Q: The target is Ribonuclease P protein subunit p14, a protein component of the enzyme that trims precursor tRNAs: MPAPAATYERVVYKNPSEYHYMKVCLEFQDCGVGLNAAQFKQLLISAVKDLFGEVDAALPLDILTYEEKTLSAILRICSSGLVKLWSSLTLLGSYKGKKCAFRVIQVSPFLLALSGNSRELVLD
The starting binder is a 65-residue minibinder: GKSKEELLAEFAERLSKLAPDYYIESVLRNAERAARRLTPEELEEFIRAIDKVLERRERERAASG

A model of the two together, with the target as the first chain:
Amino acid sequence: MPAPAATYERVVYKNPSEYHYMKVCLEFQDCGVGLNAAQFKQLLISAVKDLFGEVDAALPLDILTYEEKTLSAILRICSSGLVKLWSSLTLLGSYKGKKCAFRVIQVSPFLLALSGNSRELVLD
Amino acid sequence: GKSKEELLAEFAERLSKLAPDYYIESVLRNAERAARRLTPEELEEFIRAIDKVLERRERERAASG
């Protein structure tokens, strides 16, 4: 009577992960606003610092890729800092006096899961 | 602790207090994704972050008026 079959439970992929990866992009109200990689990273650090203070802003945060034309990036953050980063990006409303917002496109403990460009994933 | 359902109600309430701005849709989209993904404890931390922003905006309005 082995009741649990993998298909019925939808096998949850459990990965104890030290890191999470976020695919994000920065959107400005006005067209033509550009940031280079250094400016983009400083913005991320400042957003966390403004909301949570300097100690939390020192949490390991890496930009793994950055595409200047789309203002998009794949970020790596320690899993314990995920909420702080996520909330800081969500609640950022301006950069140098210009209205903007981050869009968090995808979050995963697995980097390769972020390689898809589909707006809606067909699979879990 | 509060249930996920109670926290989602508080989350929605806090989001409604954010001043209308050009990108409120992005805030709501990010928040909705977080609400689906995060544990109750993590969501509580997110709500506290929203409260910090709301308090800051209140202080800025008071200082300007």
Where on the target does it sit?

A: It sits on a groove between helices and strands. The target's helices supply Leu51, Phe52, Leu82, Val83, Trp86, Ser87, Thr90 and Leu91, a largely greasy surface. Its strands supply Glu27, Phe28 and the run from Cys100 to Val107, where backbone groups and Arg103 add polar character. Gln29, Leu92 and Gly93 lie in loops. The binder answers with its second and third helices. All of this is modelled: the structures are computed, and whether each change helps or hurts binding is a computational prediction that no experiment has confirmed.

Q: The first variant pairs two substitutions, Tyr23→Phe in helix 2 and Glu42→Ser in helix 3. What happens?

A: In the baseline, binder Tyr23 lies against the target's Glu27, Phe28, Gln29, Cys100 and Ala101, and its side chain hydrogen-bonds to the backbone of Phe28 and Gln29. Glu42 rests on the target's Val83. The variant comes out behind in the prediction, so the baseline stays. Phe23 finds no lasting contact and Ser42 only grazes Val83. Phenylalanine lacks tyrosine's hydroxyl, which may be part of the reason, but the two changes can't be separated.

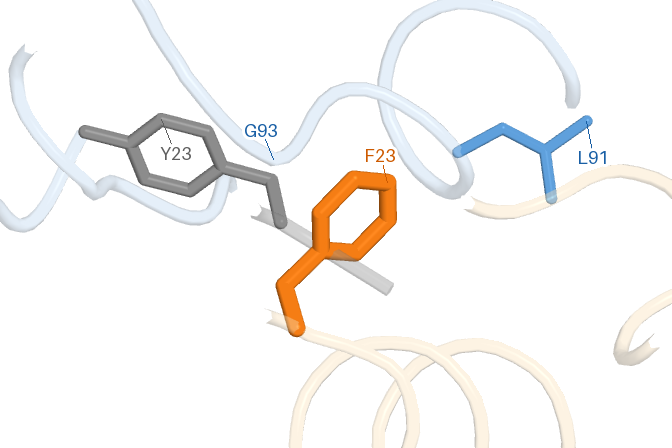
Tyr23→Phe, with the old side chain in gray, the new one in orange and the target's Leu91 and Gly93 in blue; the old binder is laid onto the new pose. Throughout, dashed lines are the polar contacts of just the one model drawn; the text counts only contacts that most of the models share.

Q: What about Tyr23→His together with Ala34→Phe, both in helix 2?

A: Tyr23 has the contacts just described, and the small Ala34 sits against the target's Trp86. This variant underperforms in silico, and the baseline is unchanged. His23 keeps only a light touch on Ala101. Phe34 does reach more of the target, adding Val107 and Leu121 to Trp86, but binder Asn30 loses its hydrogen bond to Thr90. A plausible reading is that the extra aromatic surface doesn't repay what is lost elsewhere, though the pair hides each share.

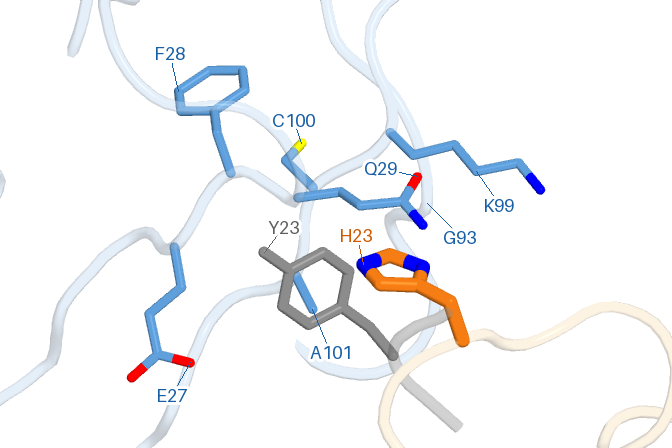
Tyr23→His beside the target's Glu27, Phe28, Gln29, Gly93, Lys99, Cys100 and Ala101.

Q: Next come Ala31→Phe in helix 2 and Phe46→Ile in helix 3. What do those residues do?

A: Ala31 merely brushes the target's Thr90, while Phe46 is a broad contact, covering Val83, Trp86, Ser87 and Thr90. With both substitutions the modelled interface deteriorates badly, and neither is kept. Ile46 holds on to Val83 alone, Phe31 gains nothing firm, and the whole binder shifts. Isoleucine is smaller than phenylalanine and not aromatic, which may leave the area around Trp86 underfilled. The bulkier residue 31 could equally be at fault.

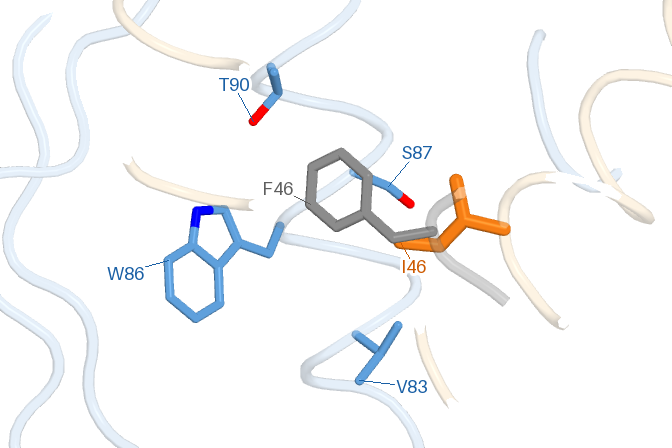
Phe46→Ile beside the target's Val83, Trp86, Ser87 and Thr90.

Q: And Asn30→Tyr with Glu42→Val?

A: Asn30 is a polar anchor in the baseline: its side chain hydrogen-bonds to the target's Thr90 and to the backbone of Phe102 and Val104, and it also lies against Arg103. Glu42 touches Val83. The variant is far inferior by the score, and the baseline stands. The prediction doesn't place this binder reliably, so there are no new contacts to interpret. Tyrosine is much larger than asparagine and might not fit the same space, but Glu42→Val changes too.

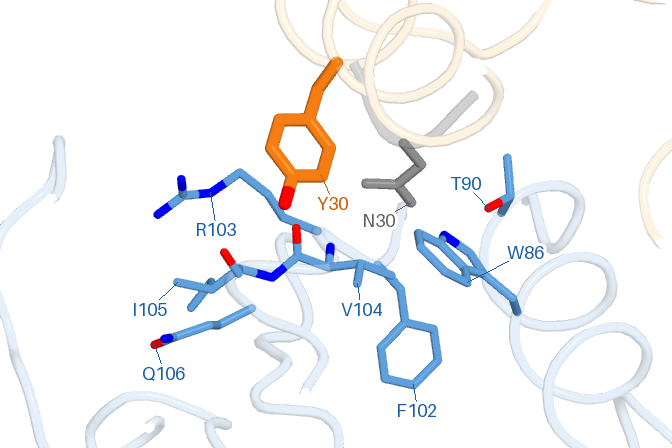
Asn30→Tyr, with the variant laid onto the earlier design's pose, near the target's Trp86, Thr90, Phe102, Arg103, Val104, Ile105 and Gln106.

Q: Suppose Phe46→Glu is combined with Arg56→Lys, both in helix 3.

A: Phe46 covers the same greasy patch as before, and Arg56 has only a marginal contact with the target's Asp50. The pair is expected to hurt severely, so it is dropped. Again the binder can't be placed with any certainty. Putting a negative charge where an aromatic ring met Val83 and Trp86 is a likely cause, since Arg56→Lys keeps the charge and gives up little contact, but the pair was not split.

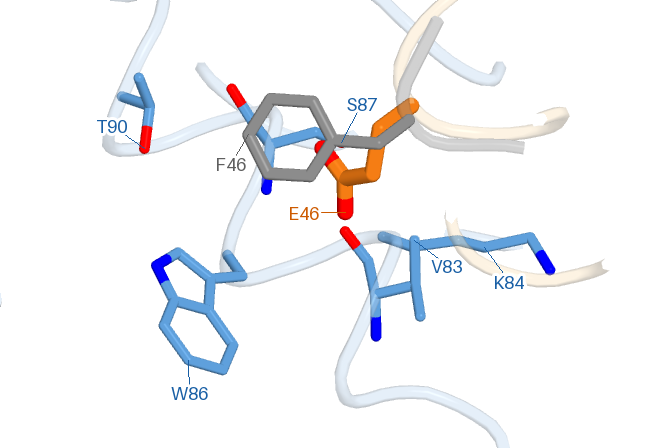
Phe46→Glu, with the variant laid onto the earlier design's pose, near the target's Val83, Lys84, Trp86, Ser87 and Thr90.

Q: Glu42→Asp alone is a gentle change. How does it fare?

A: Glu42 touches the target's Val83. In the prediction the variant falls far behind the baseline, which is retained. Yet Asp42 still touches Val83. The losses lie in helix 2, where Tyr23 gives up Phe28 and Cys100 and Val27 gives up Thr90. The contacts at position 42 itself don't explain so large a drop.

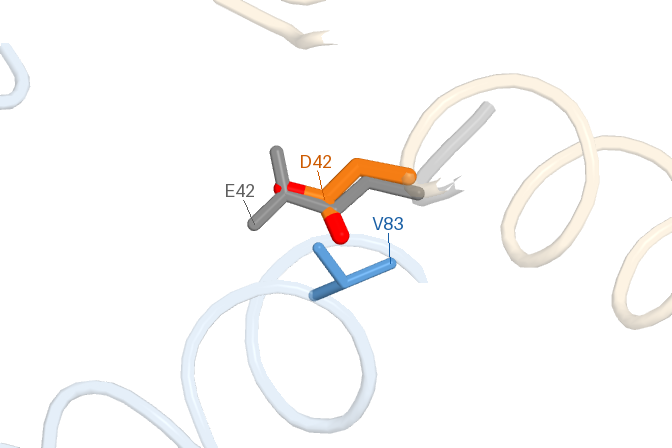
Glu42→Asp beside the target's Val83.

Q: Now Arg33→Glu, a reversal of charge in helix 2?

A: Arg33 lies on the target's Trp86 and its side chain hydrogen-bonds to the backbone of Ile105. The substitution outperforms the baseline in silico, so Glu33 is carried forward. It keeps Trp86 but loses the hydrogen bond. Elsewhere, binder Arg29 gains a salt bridge with the target's Glu27, while binder Glu45 loses one with Lys84. One possible reason is charge: a negative residue one helical turn from Arg29 could ease the crowding of positive charge near the target's Arg103.

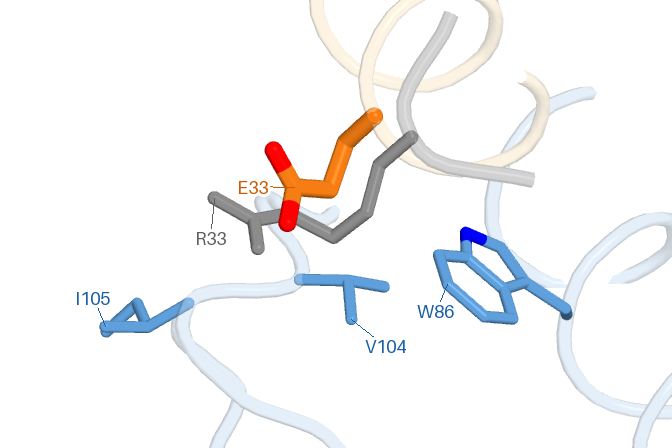
Arg33→Glu beside the target's Trp86, Val104 and Ile105.

Q: With Glu33 in the baseline, what do Arg37→Ser in helix 2 and Ala49→Ile in helix 3 do?

A: Arg37 rests on the target's Trp86 and hydrogen-bonds through its side chain to the backbone of Val107. Ala49 makes only light contact with Leu51, Phe52, Ser87 and Leu91. Together the substitutions are expected to help, and both join the baseline. Ser37 stays on Trp86 without the hydrogen bond, Ile49 sits firmly on Phe52 and Ser87, and binder Leu38 gains Leu82. The larger greasy side chain at 49 suits its nonpolar surroundings, but this result alone can't assign the gain.

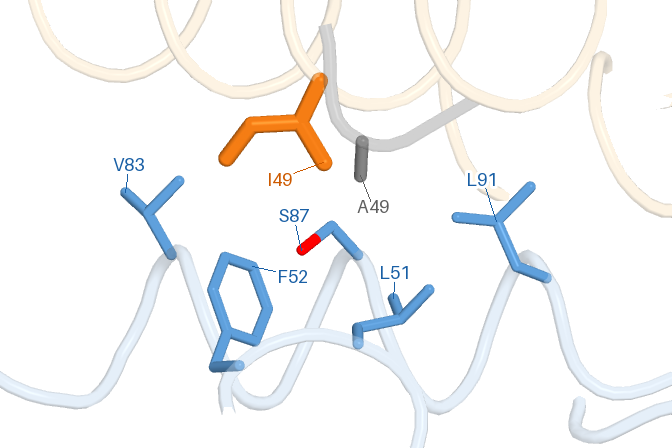
Ala49→Ile beside the target's Leu51, Phe52, Val83, Ser87 and Leu91.

Q: Val27→Lys puts a charge in the middle of helix 2. What follows?

A: Val27 touches the target's Thr90. The modelled interface is much worse with lysine, and Val27 stays. Lys27 does find partners, hydrogen-bonding to the backbone of Leu92 and touching Gly93 and Ala101, but the binder shifts. In the current baseline, Tyr22 hydrogen-bonds to the backbone of Glu27 and lies against Gln29, Cys100 and Ala101; the shift costs it that hydrogen bond, Gln29 and Cys100. A long, charged chain probably can't fit where a compact, nonpolar one did.

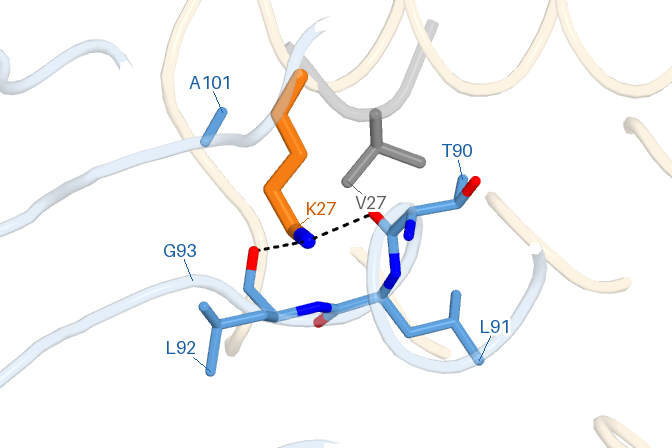
Val27→Lys beside the target's Thr90, Leu91, Leu92, Gly93 and Ala101.

Q: And its neighbor, Ser26→Ile?

A: Ser26 barely reaches the target's Ala101. Isoleucine is inferior by the score, and the serine is kept. Ile26 actually makes more contact, with both Ala101 and Arg103, but Tyr22 loses its hydrogen bond to the Glu27 backbone and its contacts with Gln29 and Cys100. Perhaps a bulky greasy residue beside a charged arginine gains too little to offset that.

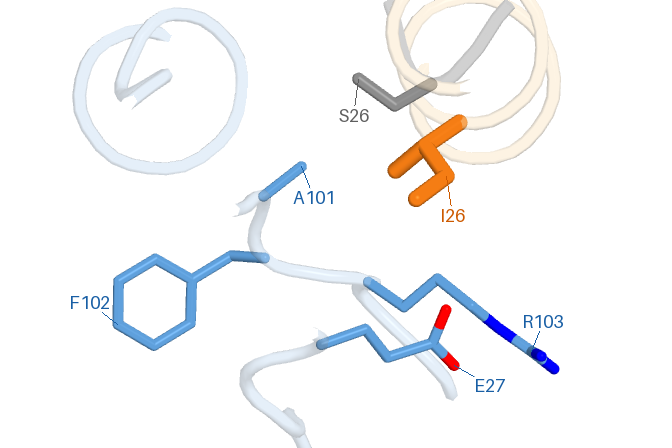
Ser26→Ile beside the target's Glu27, Ala101, Phe102 and Arg103.

Q: Glu42→Asp comes up again, this time on the current baseline. Does the context matter?

A: Glu42 still touches the target's Val83. Here the prediction is essentially level, and the baseline keeps its glutamate. Asp42 makes the same contact and carries the same charge, which fits a neutral result. The earlier, much poorer outcome came in a different background, so the effect of this substitution appears to depend on the rest of the binder.

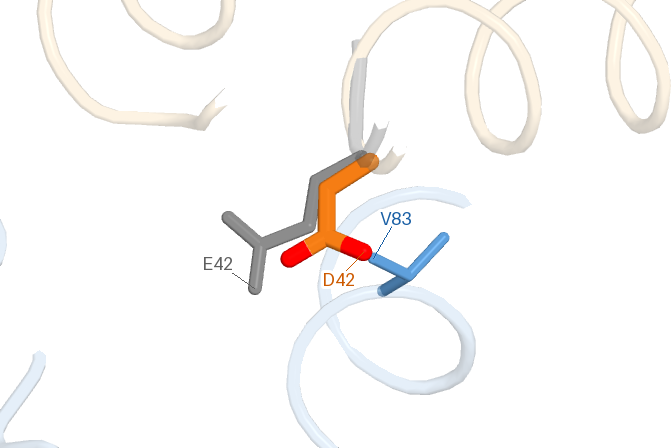
Glu42→Asp, in the current baseline, beside the target's Val83.

Q: Asp21→Gly lies in the loop just before helix 2. Can it matter there?

A: Asp21 has no lasting contact with the target. Even so, the variant comes out far behind in the prediction, and Asp21 remains. Gly21 touches nothing either, but next door Tyr22 loses the Glu27 backbone and Ala101, and Tyr23 loses its hydrogen bond to the backbone of Leu91. Glycine is unusually flexible, so it may loosen the start of the helix that positions both tyrosines.

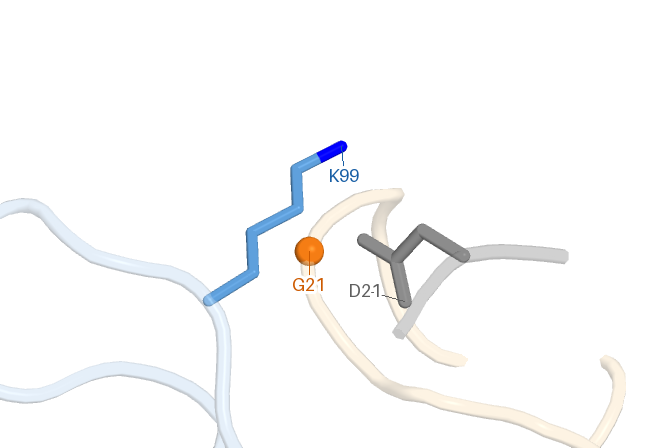
Asp21→Gly, with the old binder laid onto the new pose, near the target's Lys99.

Q: Arg29 is close to the target's Arg103, like charge facing like. What does Arg29→Leu do?

A: Arg29 also lies against Arg103 despite the shared charge. Removing that charge is expected to hurt substantially, and the arginine is retained. Leu29 still touches Arg103, but Tyr22 loses its hydrogen bond to the Glu27 backbone and its contact with Gln29. The apparent repulsion is evidently not the whole story; a positive charge may be useful this close to the target's acidic Glu27.

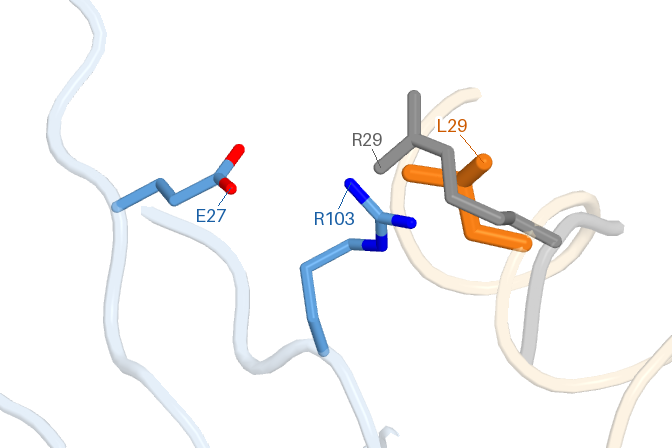
Arg29→Leu beside the target's Glu27 and Arg103.

Q: Then Tyr22→Leu, at the start of the same helix?

A: Tyr22 hydrogen-bonds through its side chain to the backbone of Glu27 and covers Gln29, Cys100 and Ala101. Its replacement causes a steep predicted loss, so the tyrosine stays. Leu22 turns up against the target's Leu91 instead, and Tyr23 moves from Leu91 and Gly93 to Glu27, Phe28 and Gln29. Leucine is greasy enough but can't make the side-chain hydrogen bond, a likely part of the cost.

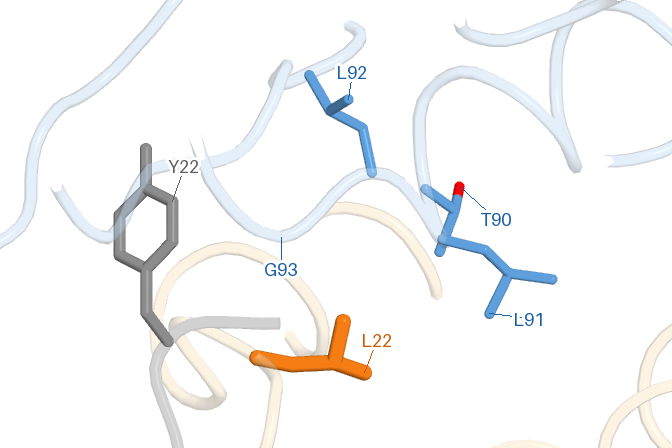
Tyr22→Leu, with the old binder laid onto the new pose, near the target's Thr90, Leu91, Leu92 and Gly93.

Q: Does an aromatic residue serve better at 29, as in Arg29→Tyr?

A: The arginine it replaces lies against Arg103. Tyrosine, too, underperforms in silico by a wide margin, leaving the baseline as it was. Tyr29 touches Arg103, yet the binder shifts and Tyr22 loses the Glu27 backbone, Gln29 and Cys100. Like leucine, tyrosine lacks arginine's positive charge, which is consistent with a role for that charge.

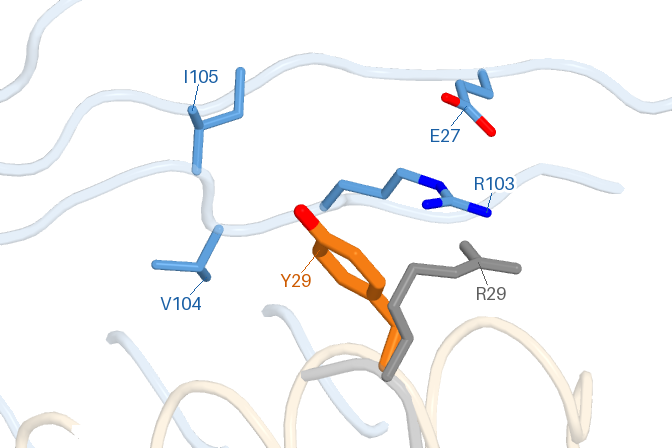
Arg29→Tyr beside the target's Glu27, Arg103, Val104 and Ile105.

Q: What if the side chain at 22 is removed altogether, with Tyr22→Gly?

A: That strips away the hydrogen bond to the Glu27 backbone and the cover over Gln29, Cys100 and Ala101. The modelled interface deteriorates sharply, and Tyr22 is kept. Gly22 touches nothing. Tyr23 loses Leu91 and picks up Lys99, and binder Ile50 loses Thr90. With no side chain, glycine can supply neither the ring nor the hydrogen bond.

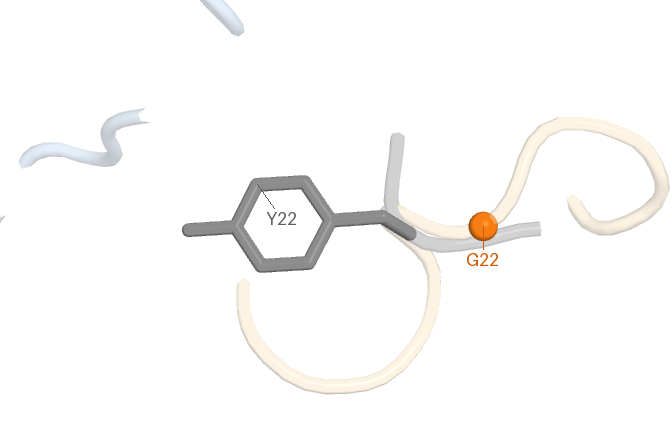
Tyr22→Gly, with the old binder laid onto the new pose and no target residue close enough to be drawn.

Q: Glu42→Asp now appears with Ile49→Ala, both in helix 3. What does that show?

A: Glu42 touches the target's Val83, and Ile49 sits on Phe52 and Ser87. The pair is far inferior by the score, so both baseline residues stay. Asp42 keeps Val83, but Ala49 falls back to faint contacts and Leu38 loses Leu82. Since Glu42→Asp alone is neutral in this same baseline, the drop probably comes mainly from losing isoleucine's greasy bulk.

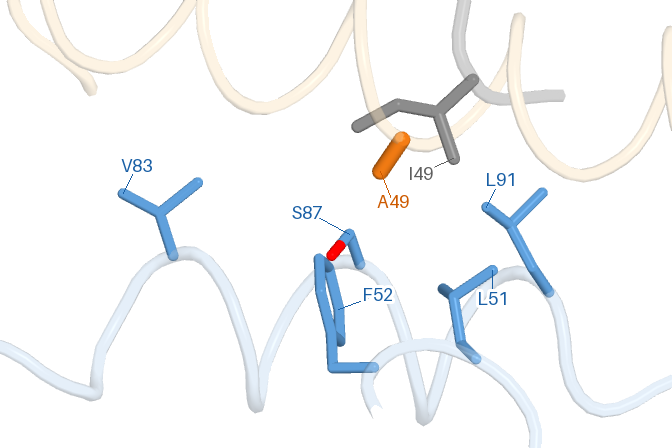
Ile49→Ala beside the target's Leu51, Phe52, Val83, Ser87 and Leu91.

Q: And Glu33→Pro with Ser37→Thr, in helix 2?

A: Glu33 lies against the target's Trp86 and Val104, and Ser37 against Trp86. The prediction puts this variant far behind, and neither substitution is adopted. Thr37 keeps Trp86, Pro33 barely meets its old partners, and the binder shifts, costing Tyr22 the Glu27 backbone, Gln29 and Cys100. Proline tends to break helices, so it is the likelier culprit, though the two weren't tested apart.

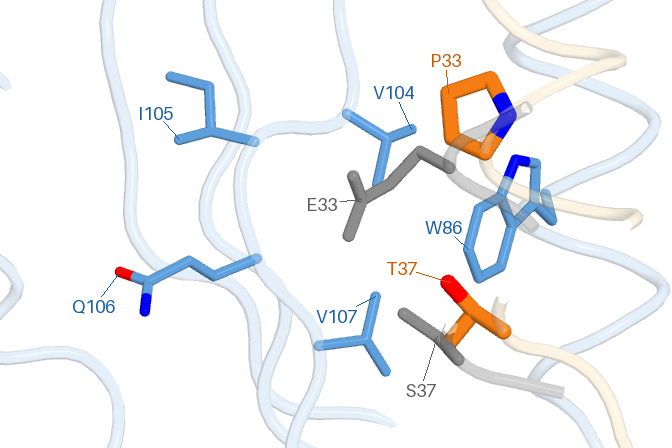
Glu33→Pro and Ser37→Thr beside the target's Trp86, Val104, Ile105, Gln106 and Val107.

Q: Which design ends up best?

A: The baseline carrying Arg33→Glu, Arg37→Ser and Ala49→Ile. It is superior to the starting binder by a large predicted margin, and its modelled placement is confident. Its sequence: GKSKEELLAEFAERLSKLAPDYYIESVLRNAEEAARSLTPEELEEFIRIIDKVLERRERERAASG

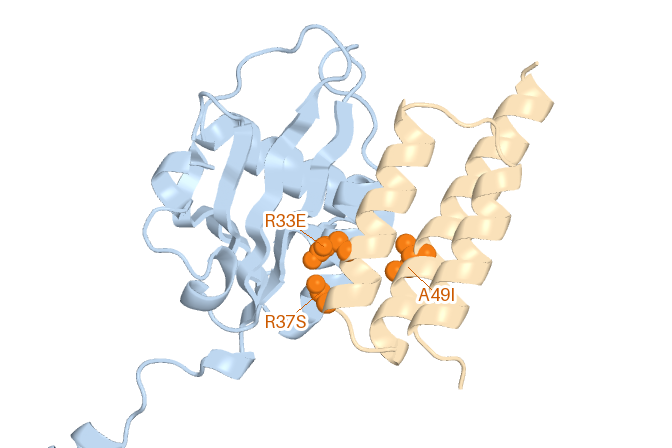
The whole complex, with the target in pale blue, the binder in pale orange and the side chains that differ from the start as orange spheres.

Q: What, then, does this target want from a binder?

A: The predictions favor two helices with different jobs. Helix 2 needs precise polar contacts along the strands. Tyr22 should stay an aromatic residue able to hydrogen-bond to the Glu27 backbone, as both leucine and glycine fail there. Position 27 favors compact, nonpolar valine over lysine, position 26 favors small serine over isoleucine, and position 29 favors arginine over leucine or tyrosine. Asn30 looks like a valuable anchor, and Tyr23 seems worth keeping, but they were changed only alongside other residues.

Helix 3 needs greasy bulk against the target's helices. Isoleucine at 49 is well supported over alanine. Phe46 probably matters for covering Trp86 and its neighbors, though its replacements never came alone. Glu42 tolerates aspartate in the best design but not in the starting one.

At 33, glutamate is favored over arginine. Serine at 37 belongs to an improved pair, so its own worth is unsettled. What to avoid is a charge in the greasy contacts, flexibility at position 21 and, probably, proline within helix 2. More contact is not enough by itself: several variants gain a touch locally and still lose in the prediction as Tyr22 gives up its place.